# Substitutions in a minibinder against RNA polymerase V subunit 5A

The target was DNA-directed RNA polymerase V subunit 5A from Arabidopsis thaliana.

Target sequence: MEVKGKETASVLCLSKYVDLSSEESHRYYLARRNGLQMLRDRGYEVSDEDINLSLHDFRTVYGERPDVDRLRISALHRSDSTKKVKIVFFGTSMVKVNAIRSVVADILSQETITGLILVLQNHVTNQALKAIELFSFKVEIFQITDLLVNITKHSLKPQHQVLNDEEKTTLLKKFSIEEKQLPRISKKDAIVRYYGLEKGQVVKVNYRGELTESHVAFRCVW

Starting 79-residue minibinder: SSLEEQIERAAYIEEVLDYLQDEVGLTKSERDYLESLIDSGKYKGFIEQAKEYYLRYFGKSSEEFDRELERIARIIKSR

Predicted starting complex, target first:
């Protein structure tokens, strides 16, 4: 596997060549698994079989150089079967308008969706971003590197709970405050992006006190 | 549809910018300027300025530029 050589450049070339194949499938595996976990945490139906697929079995099904079109994920919302989300993976090429146009046309020829999540490995052009804004369904963009770990599963991270509209109203009334008086959390925050939250939604953050006292904070997405 | 037309326009604009940059020699700052015209909704201004860059850097005719635009438009419509 590893080429034994006295030349650093020679070893790096062969290592890179072998590592690229193994690294590629591993990267897609992690991103796909974490994407499935993200959808489940957003309330979508996702099978245990899909989430628990091992790396070995993933490589058996999809190969060492997976066809990204085979990696697509579709899920219906558990409480609203009219809500359907799709995750689409892209390769390493820059994402231009025509790539977006082609993928969306392919999807819409077969089904209706209410959300689309794009997982990229390169930048997206300004014109492609503008085209994305034209669709009637919500489009979210992640870099594949954003999905290599599940940020909600780290033991040192606080637990997060998204408040629904009724819970938010109750909170504001209980403390006799307005939305703008809540501490803010950015739309670009990793947790906000993980749950797909919009401006005005509130997140309850539970800090566990293994070494410090437990406490709760509320933050409003802005 | 109106949506399809808007997306085709975005694809067309991108292809024109790529052509000017890759084949004619448009600089990054000139590309950014052309994109700013699109951002402002100045589509006629975009075409007029793009033609000015083409004539300046390529030394060809306005008719040749118009033919290139038609070629790009046909490619975009075919996809």

All structures were modelled and all binding effects predicted from them; nothing was measured.

## Trial 1: tyrosine in place of Asp18 and Arg79

The predicted effect of the two tyrosines on binding, judged against the starting design, was a reduction. The binder's Asp18, in helix 1, had formed a salt bridge with target Lys96, while its terminal Arg79 had grazed target Asn98 and Arg101. The variant could not be placed reliably on the target and was dropped. Tyrosine cannot supply aspartate's charge, though either substitution could have contributed.

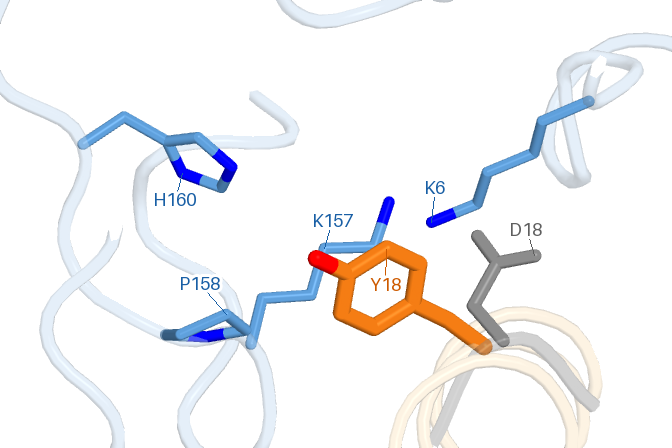
Tyrosine (orange) in place of Asp18 (gray), with target Lys6, Lys157, Pro158 and His160 (blue), the old binder overlaid on the new pose. In every panel, a dashed line is a polar contact in that particular model; a bond that most other predictions lack is treated as absent in the text.

## Trial 2: serine in place of Asp39

With this serine, the binder was predicted to underperform the running best. Asp39, in helix 2, had paired with target Lys130, and the shorter, neutral serine presumably gave up that attraction. No dependable pose emerged, and the starting design stayed.

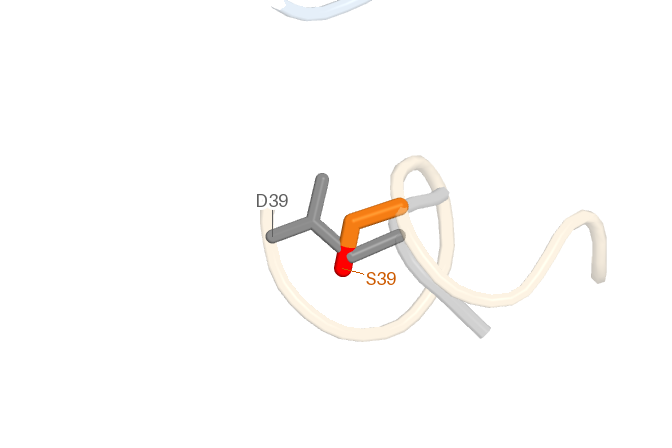
Serine in place of Asp39, the old binder overlaid on the new pose.

## Trial 3: valine in place of Ile76, glutamine in place of Arg79

In this variant, the binder's modelled hold on the target was stronger. Val76, in helix 4, kept the backbone hydrogen bond to target Arg101. Gln79 turned a glancing contact with target Asn98 into a hydrogen bond, and binder Glu15 gained one to the same residue. Glutamine's amide suits an asparagine partner, although its share of the gain was not isolated. Both substitutions were carried forward.

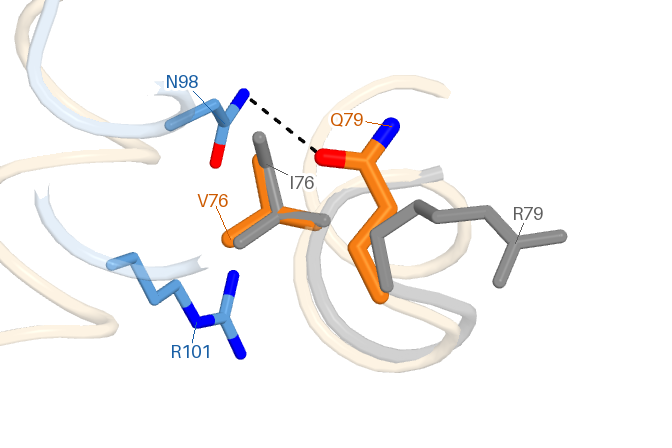
Glutamine in place of Arg79 and valine in place of Ile76, with target Asn98 and Arg101.

## Trial 4: leucine in place of Ile7, asparagine in place of Glu14

This variant's predicted affinity decreased sharply. In helix 1, Ile7 had rested against target Arg101 and Phe135. Glu14 had nestled among target Lys96, Val97, Thr125 and Gln127, hydrogen bonding to Thr125 and the Val97 backbone. Asparagine, shorter and uncharged, may have been unable to make those bonds, but the pose was too uncertain to tell. Neither substitution was kept.

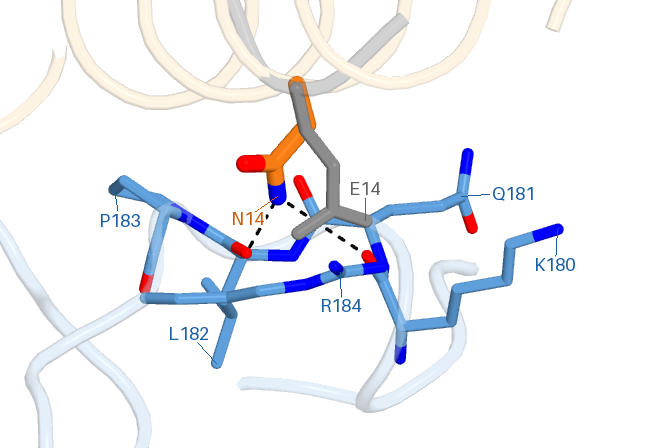
Asparagine in place of Glu14, with target Lys180 through Arg184, the old binder overlaid on the new pose.

## Trial 5: tyrosine in place of Asp18

Introducing this tyrosine alone greatly decreased the binder's computed affinity. No credible pose remained, so this substitution was enough to unsettle the modelled interface, probably by removing the salt bridge to target Lys96. Asp18 stayed.

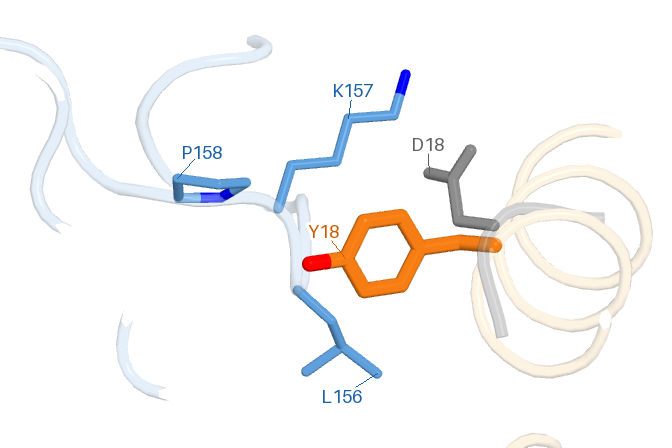
Tyrosine in place of Asp18, with target Leu156, Lys157 and Pro158, the old binder overlaid on the new pose.

## Trial 6: leucine in place of Ile7, tyrosine in place of Asp18

In this variant, the predicted interaction was severely weakened. Its placement was unreliable, leaving it unclear whether leucine could take over Ile7's contacts with target Arg101 and Phe135. Because the tyrosine had caused a large loss alone, the trial said little about leucine. The pair was discarded.

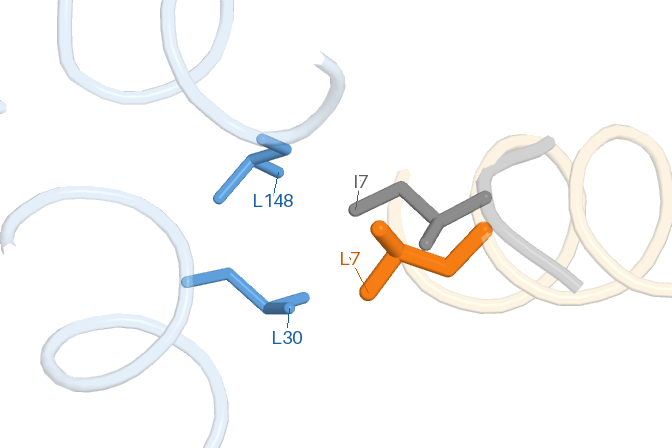
Leucine in place of Ile7, with target Leu30 and Leu148, the old binder overlaid on the new pose.

## Trial 7: glycine in place of Glu52, arginine in place of Gln79

The computed effect on binding, judged against the running best, was about neutral. Position 52, in helix 3, made no lasting target contact with either residue. The restored Arg79 lay against target Asn98 and made a backbone hydrogen bond to target Arg101, perhaps offsetting the lost hydrogen bonds from binder Gln79 and Glu15 to Asn98. The running best stood.

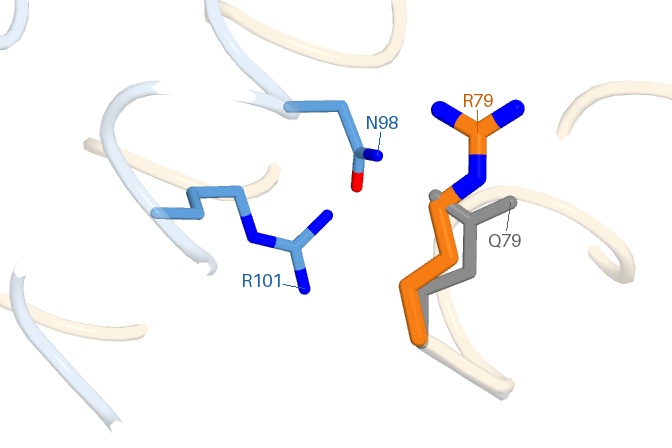
Arginine in place of Gln79, with target Asn98 and Arg101.

## Trial 8: isoleucine in place of Leu3, aspartate in place of Glu14, tryptophan in place of Asp39 and Tyr43

With these substitutions, the binder was expected to fall far short of the running best. Leu3 had leaned on target Leu134, Asp39 by now only brushed target Lys130, and Tyr43 had no consistent target contact. Aspartate kept Glu14's charge but shortened its reach, possibly straining the bonds to target Val97 and Thr125. With four changes and no trustworthy pose, the cause remained open. None was kept.

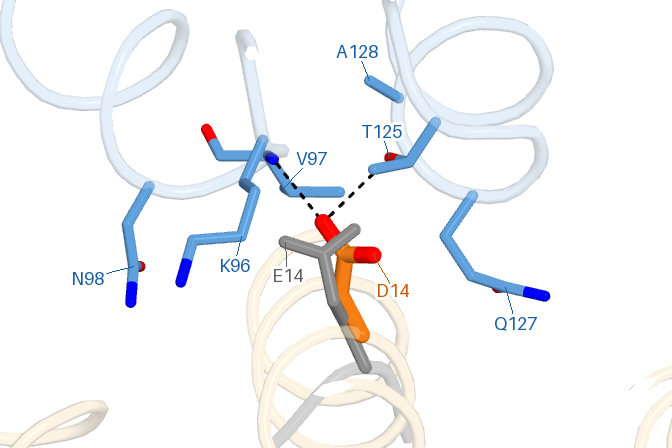
Aspartate in place of Glu14, with target Lys96, Val97, Asn98, Thr125, Gln127 and Ala128.

## Trial 9: glutamine in place of Glu15

In this variant, the binder's predicted hold was essentially unchanged. Position 15, in helix 1, went from hydrogen bonding with target Asn98 to skimming it. Meanwhile, binder Leu3 reached target Phe135, and binder Gln79 gained a backbone hydrogen bond to target Arg101, which may have compensated. The substitution was not adopted.

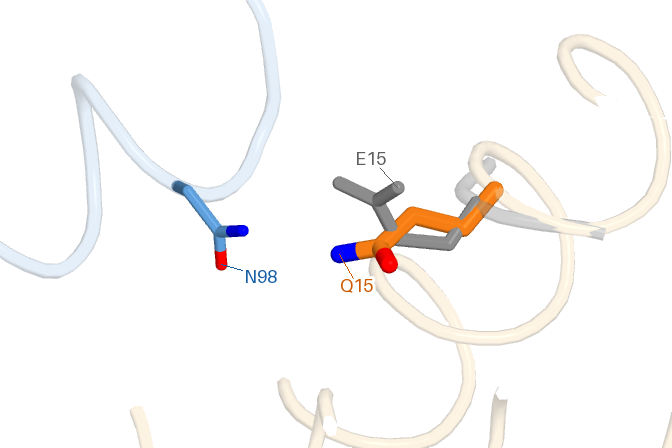
Glutamine in place of Glu15, with target Asn98.

## Trial 10: tryptophan in place of Asp18

The tryptophan variant's computed affinity decreased steeply. Like tyrosine, it put a bulky, neutral ring where a small carboxylate had met target Lys96, and it gave no well-defined pose. Lost charge, added bulk or both could explain this. Asp18 was again retained.

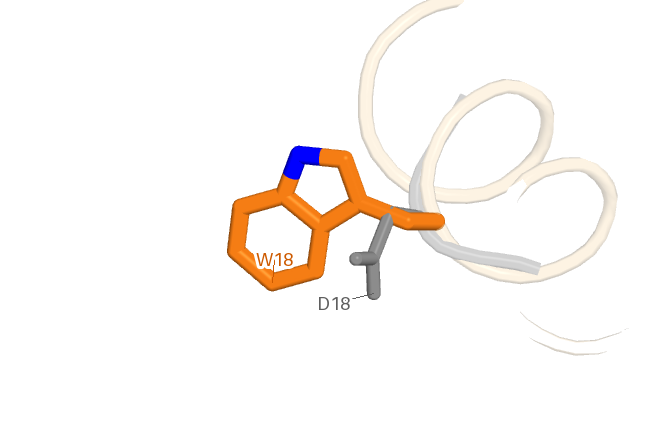
Tryptophan in place of Asp18, the old binder overlaid on the new pose.

## Trial 11: methionine in place of Glu15, phenylalanine in place of Ile38

Introducing this pair slightly decreased predicted affinity. Met15 lost the hydrogen bond to target Asn98. In helix 2, Ile38 had lightly touched target Gln127 and Lys130, whereas Phe38 pressed against Gln127. Binder Glu35 and Asp39 gained hydrogen bonds to that glutamine, but binder Ile13 and Glu14 lost their packing against it, and Glu35 released target Asn126. The ring may have redistributed contacts more than it added to them. The pair was set aside.

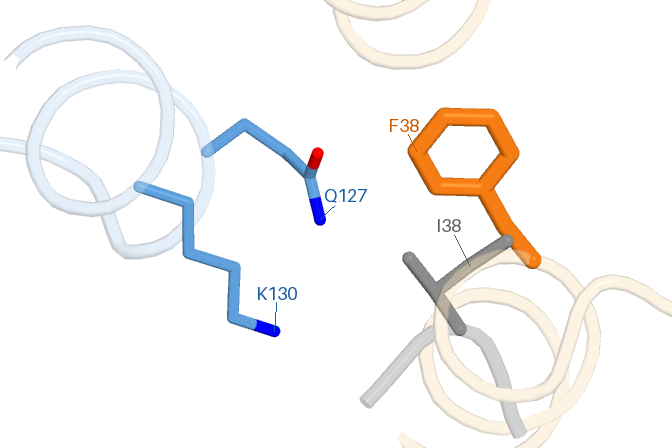
Phenylalanine in place of Ile38, with target Gln127 and Lys130.

## Trial 12: lysine in place of Gln6

In the lysine variant, the modelled interaction was strengthened. Both side chains rested on target Leu134 from helix 1, so the contacts did not explain the gain, although lysine's long hydrocarbon stem can suit a nonpolar neighbour. Lys6 was carried forward.

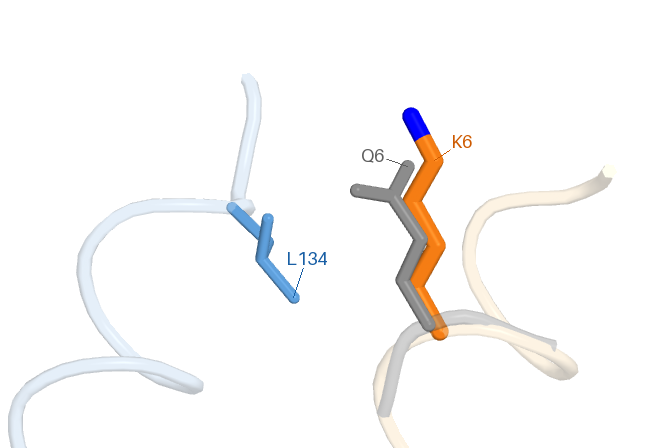
Lysine in place of Gln6, with target Leu134.

## Trial 13: leucine in place of Ala10, phenylalanine in place of Leu37

The predicted effect on binding, judged against the running best, was an improvement. Ala10, in helix 1, had contacted target Val97; leucine kept that contact and extended to target Lys130 and Ala131. Position 37, in helix 2, had no persistent target contact before or after. Fuller nonpolar packing by Leu10 was a plausible cause, though an indirect contribution from Phe37 could not be excluded. Both were kept.

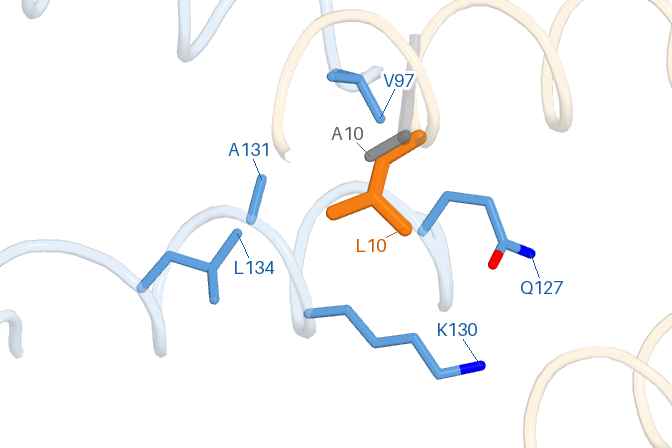
Leucine in place of Ala10, with target Val97, Gln127, Lys130, Ala131 and Leu134.

## Trial 14: glutamine in place of Glu14 and Glu35

With both glutamines included, the binder was predicted to underperform the running best by a wide margin. Glu14 had hydrogen bonded to target Thr125 and the Val97 backbone, and Glu35, in helix 2, to target Asn126. The variant had no convincing pose and was dropped. Glutamine preserves length but is a neutral, weaker hydrogen-bond acceptor, suggesting that at least one carboxylate mattered.

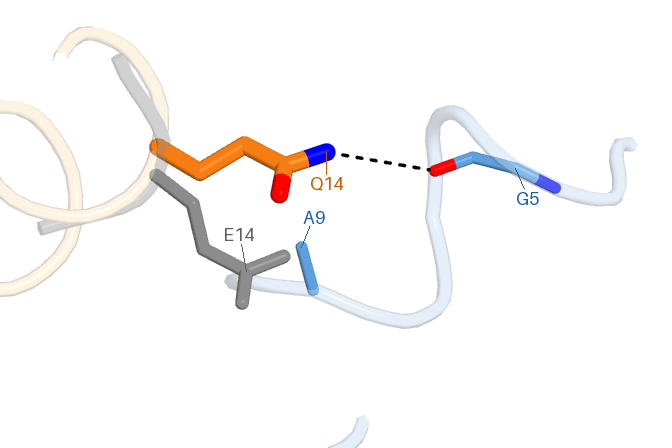
Glutamine in place of Glu14, with target Gly5 and Ala9, the old binder overlaid on the new pose.

## Trial 15: leucine in place of Ile7, phenylalanine in place of Tyr12, aspartate in place of Glu15, lysine in place of Arg67

In this variant, the binder's computed hold was slightly stronger. Leu7 stayed against target Arg101 and exchanged target Phe135 for Val104 and Ala131. Binder Leu3 also reached Val104, while binder Glu8 lost its salt bridge to Arg101. Position 15 gave up what had become a faint contact with target Asn98, and positions 12 and 67 still had no regular target partner. Leucine branches farther from the backbone than isoleucine and may have fitted this patch better, though its effect was not isolated. Its tolerance here suggested that the losses in trials 4 and 6 came mainly from the accompanying substitutions. All four changes were kept.

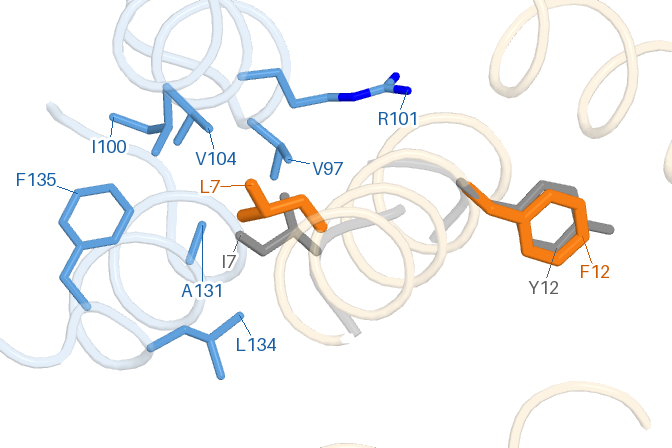
Leucine in place of Ile7 and phenylalanine in place of Tyr12, with target residues including Arg101, Val104, Ala131 and Phe135.

## The resulting design and what the predictions favor

The design from trial 15 was the overall best, with a confidently modelled interface and far better predicted binding than the start. It carried Lys6, Leu7, Leu10, Phe12, Asp15, Phe37, Lys67, Val76 and Gln79.

Final sequence: SSLEEKLERLAFIEDVLDYLQDEVGLTKSERDYLESFIDSGKYKGFIEQAKEYYLRYFGKSSEEFDKELERIARIVKSQ

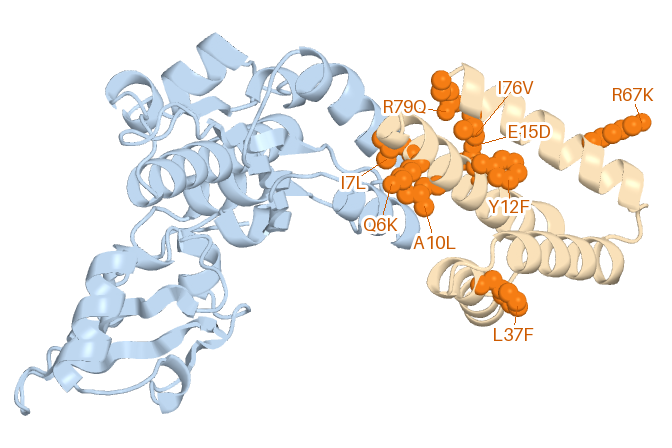
The whole final complex, with the target pale blue, the binder pale orange and side chains that differ from the start as orange spheres.

The predictions favor an interface carried mainly by binder helix 1. Leucines at positions 3, 7 and 10 cover the target's largely nonpolar patch around Val97, Val104, Ala131, Leu134 and Phe135, with lysine preferred over glutamine at position 6. Farther along, they favor glutamate at 14, reaching target Thr125 and the Val97 backbone, and aspartate at 18, opposite target Lys96.

In support, binder Glu35 and Asp39 offer acidic side chains to target Asn126 and Lys130, while binder Val76 and Gln79 hydrogen bond to target Arg101 and Asn98, respectively. Position 15 appears more forgiving.

The predictions argue against aromatic rings at 18 and serine at 39. Shortening or neutralizing Glu14 also looks risky: every such variant fared far worse, although each carried other substitutions too.